Some protein surfaces offer a binder plenty of grease but few handles, and this was one of them. The target was a DUF1488 domain-containing protein from Burkholderiales, and the site was lined largely with small nonpolar side chains: Val18, Val20, Val25 and Ala26 on strands, Ala59, Leu62, Leu65 and Ala66 on helices. Arg63 and His23 added some polarity, and Gly21 and Gly22 left backbone exposed in a loop. A binder had to fill shallow, greasy ground while finding hydrogen-bond partners, often in the backbone itself.

The target's sequence: MSNPPFFHDASGSVRFSVMVGGHPVAASIRRETLLYRFHTSENADPLETFGLHVEEIDAAVLRRLACGSPAPVMLREYDLAVAS

The binder was a nanobody, a single antibody domain that makes contact mostly through three loops, CDR1 to CDR3. Residues are numbered by simple count along each chain.

The starting nanobody: EVQLAESGGGLVEPGGSLRLSCAASGRISSIVAIGWGRQAPGKQRELVATITSDGRIFYVDSVKGRFTISRDNAKNTVYLQMNSLKPEDTAVYYCNALYVLGYGRFSVSWGQGTQVTVSS

Predicted structure:
Amino acid sequence: MSNPPFFHDASGSVRFSVMVGGHPVAASIRRETLLYRFHTSENADPLETFGLHVEEIDAAVLRRLACGSPAPVMLREYDLAVAS
Amino acid sequence: EVQLAESGGGLVEPGGSLRLSCAASGRISSIVAIGWGRQAPGKQRELVATITSDGRIFYVDSVKGRFTISRDNAKNTVYLQMNSLKPEDTAVYYCNALYVLGYGRFSVSWGQGTQVTVSS
Repeated sequence: MSNPPFFHDASGSVRFSVMVGGHPVAASIRRETLLYRFHTSENADPLETFGLHVEEIDAAVLRRLACGSPAPVMLREYDLAVAS
Repeated sequence: EVQLAESGGGLVEPGGSLRLSCAASGRISSIVAIGWGRQAPGKQRELVATITSDGRIFYVDSVKGRFTISRDNAKNTVYLQMNSLKPEDTAVYYCNALYVLGYGRFSVSWGQGTQVTVSS
């Protein structure tokens, strides 16, 4: 069972898991990355933004893993510029 | 361990088509994503197309609308249909698989590669 996503204040990131073949893979995405990619306001809730775009975010994690990136996968703006 | 065997590369004129095949063997039930990367001379290897075990498909923007990934689960084979080929598609194409090792660990296998050359 994967842990629910949460906002980690110290890193400024949403931390979450992606289920891959029944196995949770730890990942994170910075609030700034969410703002940049999804064009939200600075006072938007990053967890809400994350939840609205979970399919695209999960796909980016999978692409990083398939290229050999180790977990945890820390997503960058570039990882989300490639459309699914 | 997962072993990958590519085939179908070759020389083709611009606008032409090729179909690549990748046969997977070994611990194939552990595969969670399989697809294709490529490496052109002087460039970094890039992932071109991927299909996940739950059916999600991803392409890099430069090949969308021209390349199609598909799988034949009965043969444990993944195909890349490449249409409308351009000289910039020239590269060594590698089959790639993401698979589980157990205990939350993953590994990646790459095949030996097959050359695709698009020239007039």

Everything said here about structure and binding comes from computation; nothing was measured at the bench.

In the starting model, the binder's Val32 (CDR1) lay against target Val20 and Gly21, Leu47 (framework) against Ala66 and Cys67, and Phe58 (CDR2) against Ala59 and Arg63. In CDR3, the Asn96 side chain hydrogen-bonded to the backbone of Ala66, Leu98 met Leu65, Val100 met His23, and Phe106 covered Val20, His23 and Val25. Each variant below was compared with the working design, which was replaced only when a variant was predicted to bind better.

Logged L98I, in the binder's CDR3. Predicted affinity for the target: maintained. Leu98 had rested on target Leu65; Ile98 kept that contact and added Ala66. Elsewhere Val32 gained His23, but Asn96 lost its hydrogen bond to the Ala66 backbone. These shifts may have offset one another, since the two side chains are equally greasy and alike in size. The working design kept Leu98.

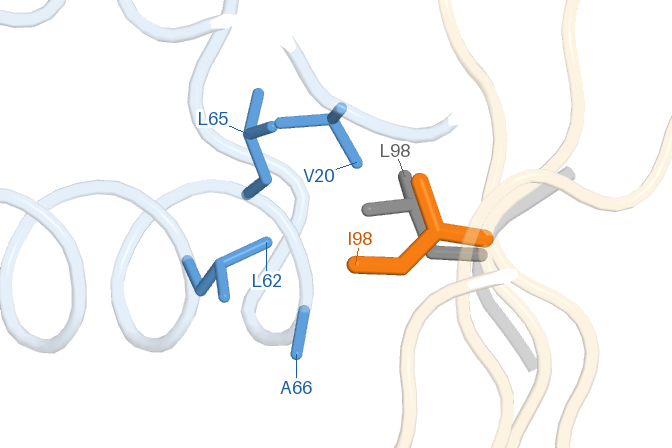
L98I in close-up, with the old side chain in gray, the new one in orange and target residues Val20, Leu62, Leu65 and Ala66 in blue. Each close-up shows one of several predicted models, with close polar atoms joined by dashes; only those that persist from model to model count as bonds in the text.

So, the Y59I variant versus the working design: they were predicted to bind the same. Tyr59, in CDR2, had no steady contact with the target, and neither did Ile59. Exchanging an aromatic ring for a smaller aliphatic chain probably mattered little where nothing was being touched. Tyr59 stayed.

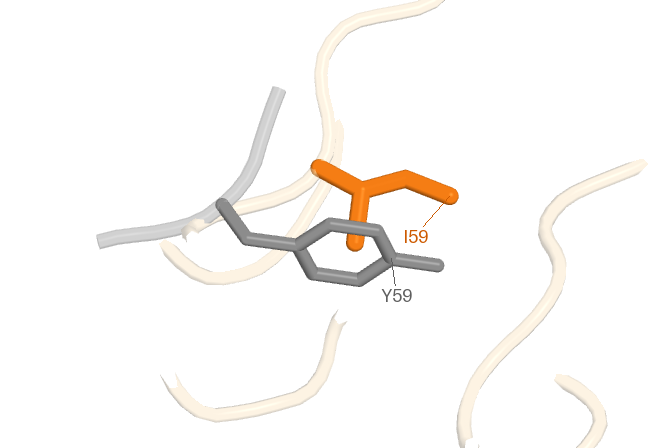
Y59I in close-up, with no target residue near enough to be drawn.

Bottom line on V32F/T52I/F106W: poorer predicted binding. Val32 had covered Val20 and Gly21, Thr52 in CDR2 had only grazed Leu62, and Phe106 had spanned Val20, His23 and Val25. The variant's placement on the target was too uncertain for new contacts to be read. All three changes added bulk or grease, which may have crowded the site, but the trio cannot be untangled. None was carried forward.

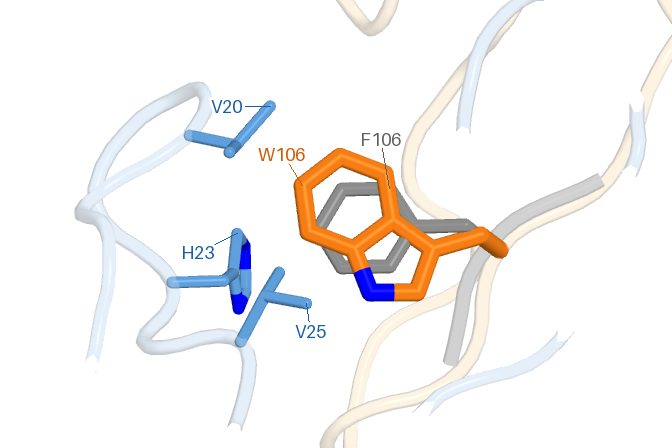
F106W in close-up, laid onto the earlier design's pose, with target residues Val20, His23 and Val25.

Logged I57R, in CDR2. Predicted affinity for the target: maintained. Ile57 had no lasting contact, and the long, positively charged Arg57 found none either. The side chain probably sat too far from the target for its charge to count. Ile57 was retained.

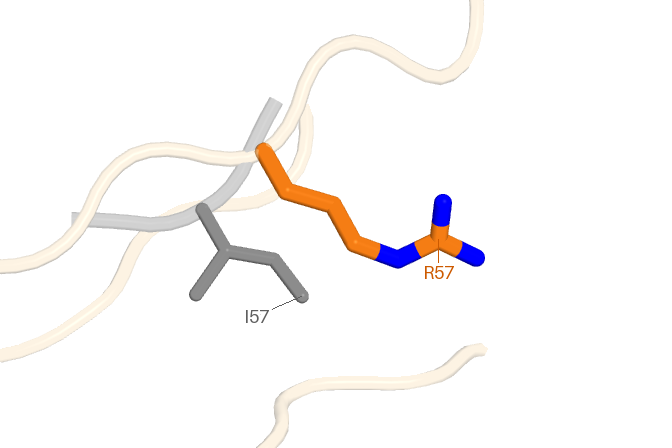
I57R in close-up, with no target residue near enough to be drawn.

So, the F58Y/V100L/F106V variant versus the working design: the variant was predicted to bind more weakly. Phe58 had lain against Ala59 and Arg63, Val100 against His23, and Phe106 against Val20, His23 and Val25. Again the model gave no trustworthy placement, so the replacements' contacts are unknown. Valine at 106 offers less surface than phenylalanine, a possible factor, but no single change can be blamed. The working design was unchanged.

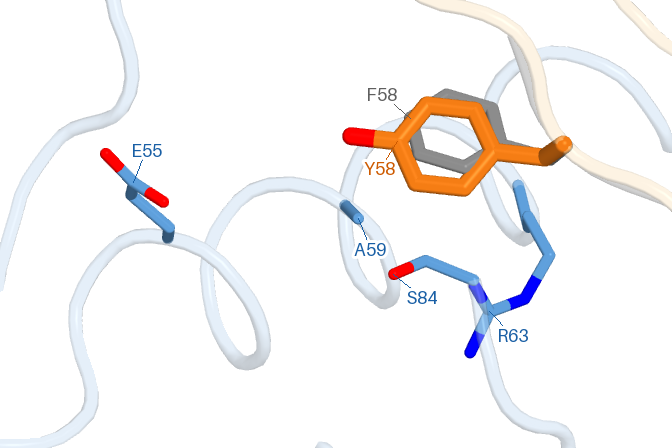
F58Y in close-up, laid onto the earlier design's pose, with target residues Glu55, Ala59, Arg63 and Ser84.

Bottom line on N96D: poorer predicted binding. The Asn96 side chain had hydrogen-bonded to the backbone of Ala66. Aspartate is nearly the same size but swaps a neutral amide for a negative charge, which probably suited that spot less well. The variant's pose was not reliable enough to show what became of the bond. Asn96 stayed.

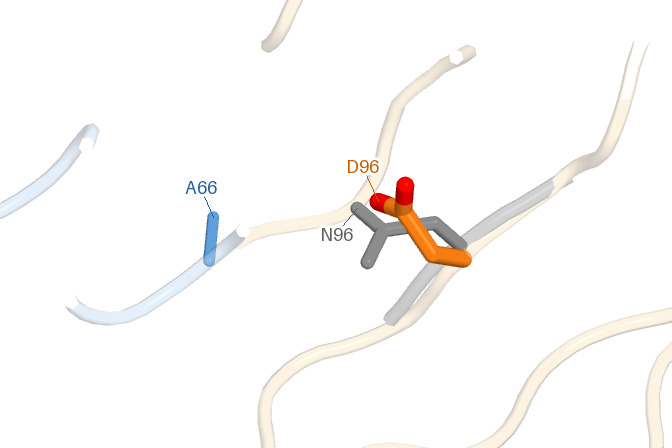
N96D in close-up, laid onto the earlier design's pose, with target residue Ala66.

Logged F58L, in CDR2. Predicted affinity for the target: improved. Phe58 had rested on Ala59 and Arg63; Leu58 kept Ala59 but exchanged Arg63 for Leu62. A compact aliphatic side chain meeting another leucine was probably a better match than a ring beside a charged arginine. Leu58 joined the working design.

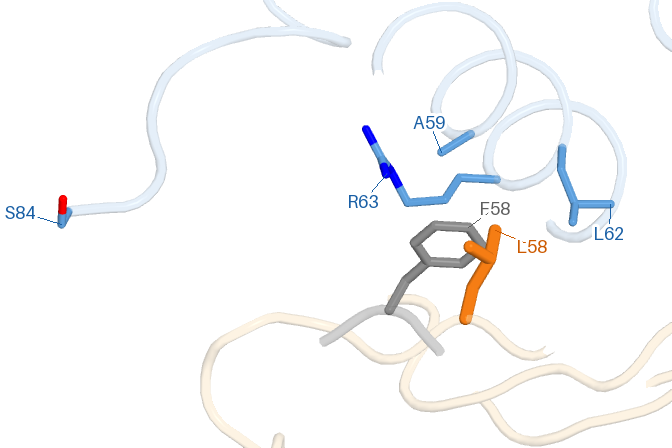
F58L in close-up, with target residues Ala59, Leu62, Arg63 and Ser84.

So, the G104N variant versus the working design: the variant was predicted to bind tighter. Gly104, in CDR3, has no side chain and had merely brushed Ala71. Asn104 lay against Ala26 and Ala71, and its side chain hydrogen-bonded to the backbone of Ala26. Phe106 also picked up Leu65. The gain probably came from putting a small polar group where there had been none. Asn104 was carried forward beside Leu58.

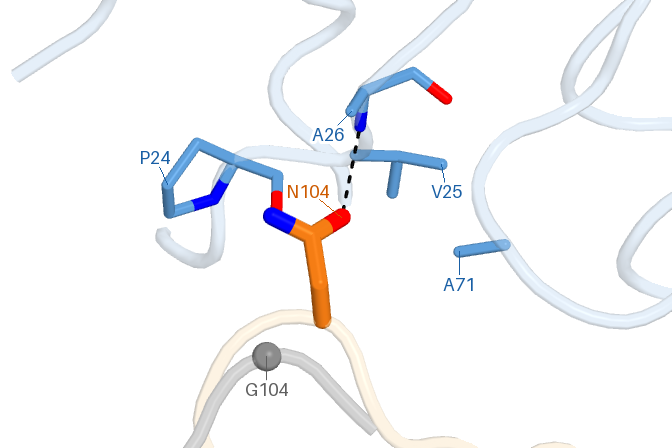
G104N in close-up, with target residues Pro24, Val25, Ala26 and Ala71.

Bottom line on N96F: much poorer predicted binding. Asn96 had hydrogen-bonded to the Ala66 backbone; Phe96 still covered Ala66, but its side chain cannot form such a bond. Contacts also vanished around it: Leu47 with Cys67, Thr52 with Leu62, and Asn104 with Ala26. The large ring probably cost a polar link and disturbed its neighbors. Asn96 remained.

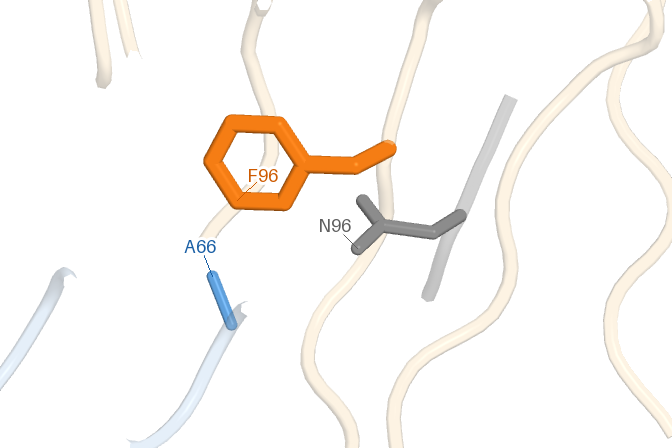
N96F in close-up, with target residue Ala66.

Logged Y103I, in CDR3. Predicted affinity for the target: maintained. Tyr103 had just skimmed Pro24, and Ile103 made no steady contact. Asn104 lost its packing against Ala26 as well, yet the prediction held. So slight a touch probably contributed little. Tyr103 stayed.

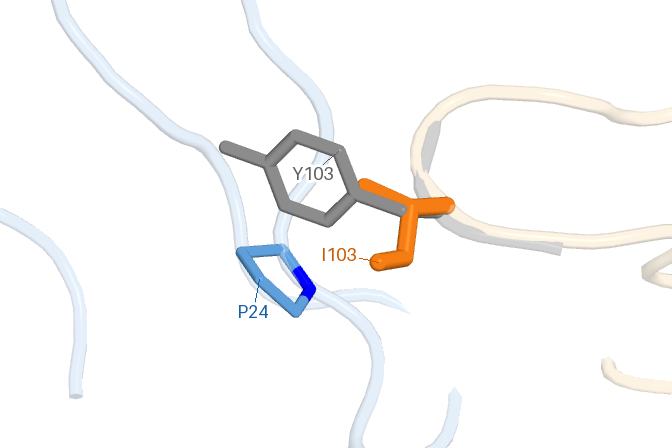
Y103I in close-up, with target residue Pro24.

So, the N104D variant versus the working design: the variant was predicted to bind more weakly. Asn104 had hydrogen-bonded to the Ala26 backbone and lain against Ala26 and Ala71; Asp104 only grazed Ala71. Leu47 lost Cys67 and Phe106 lost Leu65. With size nearly constant, the new negative charge is the likeliest cause. Asn104 was kept.

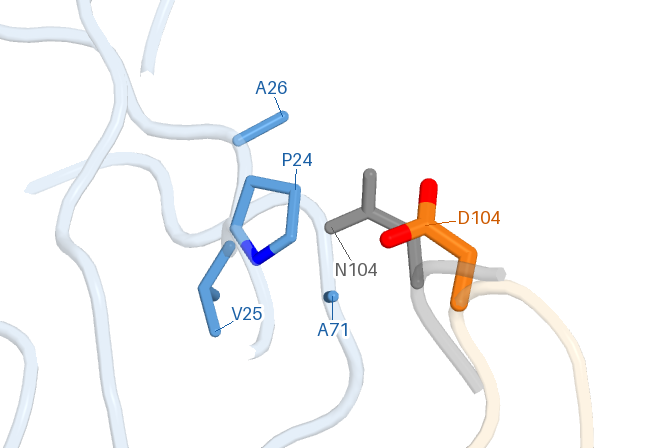
N104D in close-up, with target residues Pro24, Val25, Ala26 and Ala71.

Bottom line on I28T/V32I/I34M, all in CDR1: improved predicted binding. By now Val32 touched Val20, Gly21 and His23, and Ile32 touched the same three. Positions 28 and 34 had no steady contact before or after. Thr52 gained Val20, while Phe106 gave up His23. The contacts do not clearly explain the gain, and it cannot be assigned to any one change. All three entered the working design.

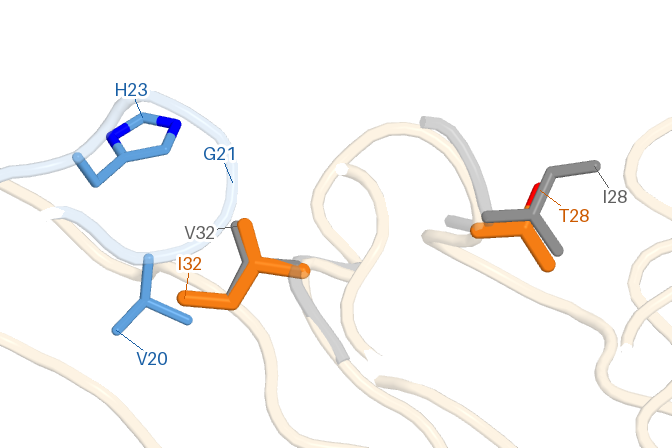
V32I and I28T in close-up, with target residues Val20, Gly21 and His23.

Logged S53T/Y103I/R105E. Predicted affinity for the target: maintained. Ser53, in CDR2, had glanced off Gly21, and Thr53 did likewise. Tyr103 gave up its faint touch on Pro24, and position 105 in CDR3 had no steady contact with either residue, even though its charge was reversed. These were probably changes at the interface's margins. None was adopted.

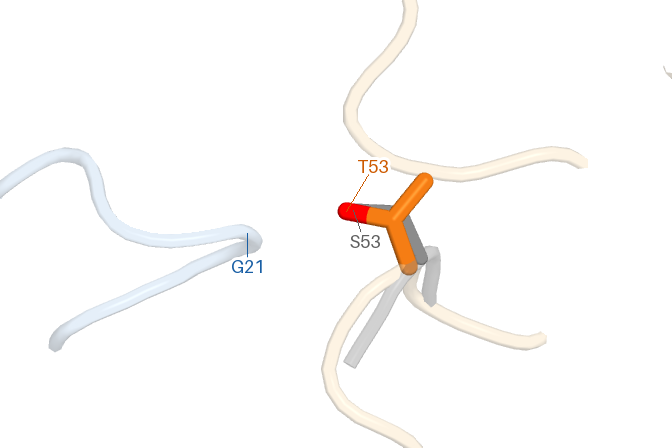
S53T in close-up, with target residue Gly21.

So, the Y103I variant, now tried on the updated working design, versus that design: they were predicted to bind the same. As before, Tyr103 had brushed Pro24 and Ile103 held nothing steadily. The new CDR1 residues did not alter the verdict, which again suggests that this ring did little. Tyr103 stayed.

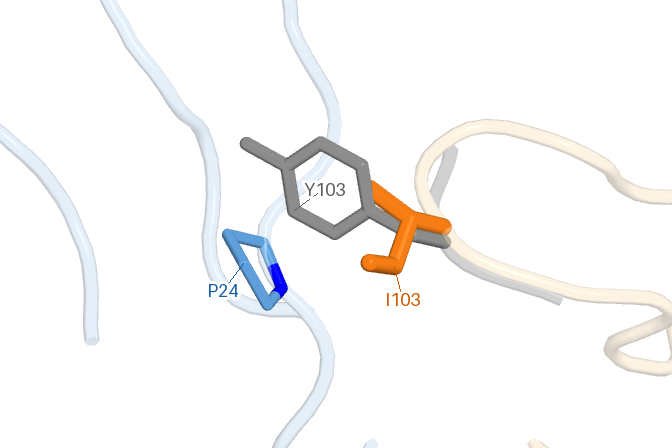
Y103I in close-up on the updated design, with target residue Pro24.

Bottom line on D54F, in CDR2: much poorer predicted binding. The Asp54 side chain had hydrogen-bonded to the backbone of Gly21 and packed there too. Phe54 covered Gly21 and Gly22 but could not replace the bond, and Thr52 lost Val20. Extra aromatic surface probably did not repay the lost polar link. Asp54 was retained.

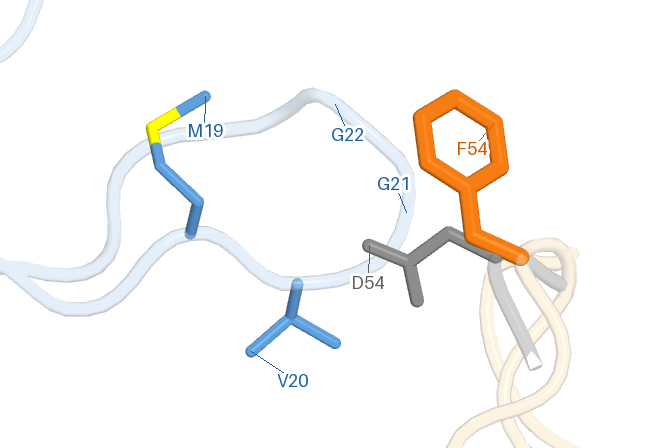
D54F in close-up, with target residues Met19, Val20, Gly21 and Gly22.

Logged Y99R, in CDR3. Predicted affinity for the target: maintained. Neither Tyr99 nor Arg99 held a steady contact, although Ile32 lost its touch on Gly21. The position probably faced away from the interface closely enough to tolerate a new charge. Tyr99 stayed.

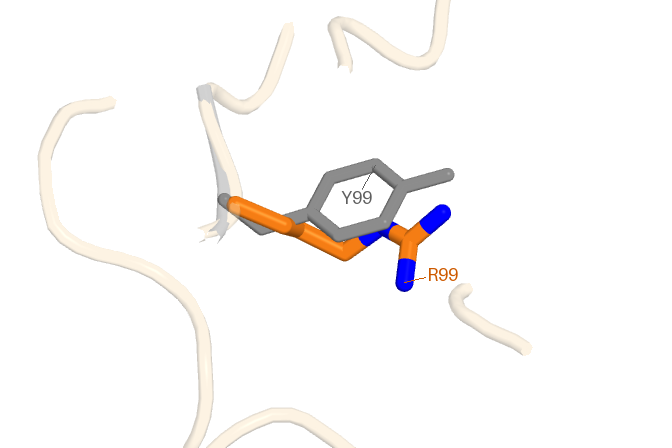
Y99R in close-up, with no target residue near enough to be drawn.

So, the I32L/Y103V/V108S variant versus the working design: the variant was predicted to bind far more weakly. Leu32 kept Val20 and His23 but lost Gly21. Val103 dropped the faint touch on Pro24. In CDR3, Val108 had packed on Ala66 and Gly68, whereas Ser108 only grazed Ala66, Cys67 and Gly68. Asn104 also lost its packing on Ala26. Trading greasy valine for small, polar serine may have hurt, but the three changes were never separated. None was kept.

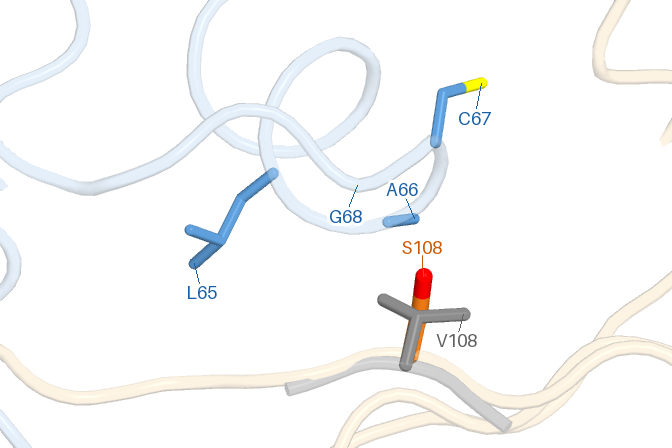
V108S in close-up, with target residues Leu65, Ala66, Cys67 and Gly68.

Bottom line on R105E: predicted binding unaffected. Neither Arg105 nor Glu105 held the target steadily, so reversing the charge probably had little to act on. Arg105 stayed.

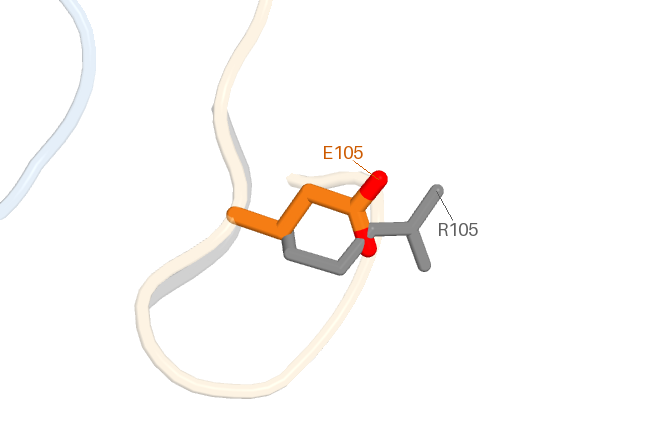
R105E in close-up, with no target residue near enough to be drawn.

Logged F106Y, in CDR3. Predicted affinity for the target: worsened. Phe106 and Tyr106 both packed on Val25, Leu65 and Ala71. But Asn104 lost its hydrogen bond to the Ala26 backbone and its packing on Ala26 and Ala71. The added hydroxyl probably fitted poorly in greasy surroundings. Phe106 stayed.

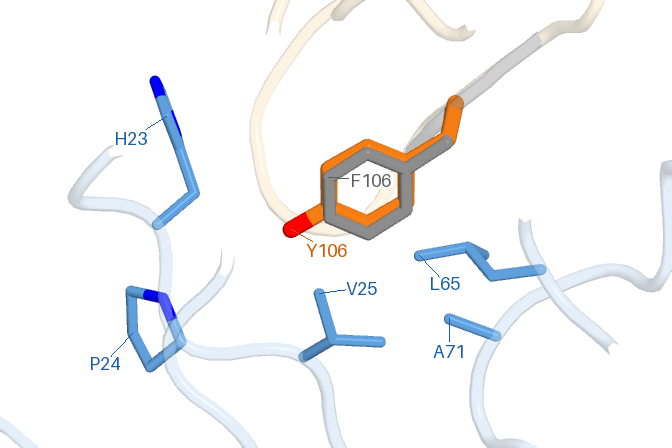
F106Y in close-up, with target residues His23, Pro24, Val25, Leu65 and Ala71.

The best design overall was therefore the working design carrying F58L, G104N and I28T/V32I/I34M, predicted to bind far better than the start.

The final nanobody: EVQLAESGGGLVEPGGSLRLSCAASGRTSSIIAMGWGRQAPGKQRELVATITSDGRILYVDSVKGRFTISRDNAKNTVYLQMNSLKPEDTAVYYCNALYVLGYNRFSVSWGQGTQVTVSS

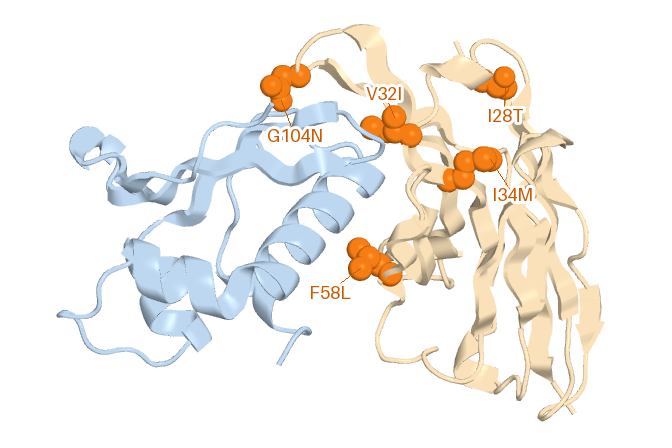
The whole final complex, with the target in pale blue, the binder in pale orange and the side chains that differ from the start as orange spheres.

What did this target want? The predictions favored a greasy surface pinned by a few neutral or well-placed polar groups. At 58, leucine was favored over phenylalanine, lying on Ala59 and Leu62. At 106, phenylalanine was favored over tyrosine; tryptophan and valine appeared only in losing combinations. Valine or isoleucine at 32 covered Val20, Gly21 and His23, though isoleucine's own benefit was never isolated. Leu47, Leu98, Val100 and Val108 completed the nonpolar contact, with isoleucine equally acceptable at 98.

The polar positions were more exacting. Asparagine was favored at 96 and 104, where its side chain reached the backbones of Ala66 and Ala26, and aspartate was disfavored at both. Yet the bond at 96 vanished in the L98I variant without a predicted loss, so it was not the whole story. At 54, by contrast, aspartate was favored, bonding to the Gly21 backbone. Large aromatic rings at 54 and 96 were the single changes to avoid most. Positions 57, 59, 99, 103 and 105 tolerated the single changes tried, so they offered little leverage on affinity.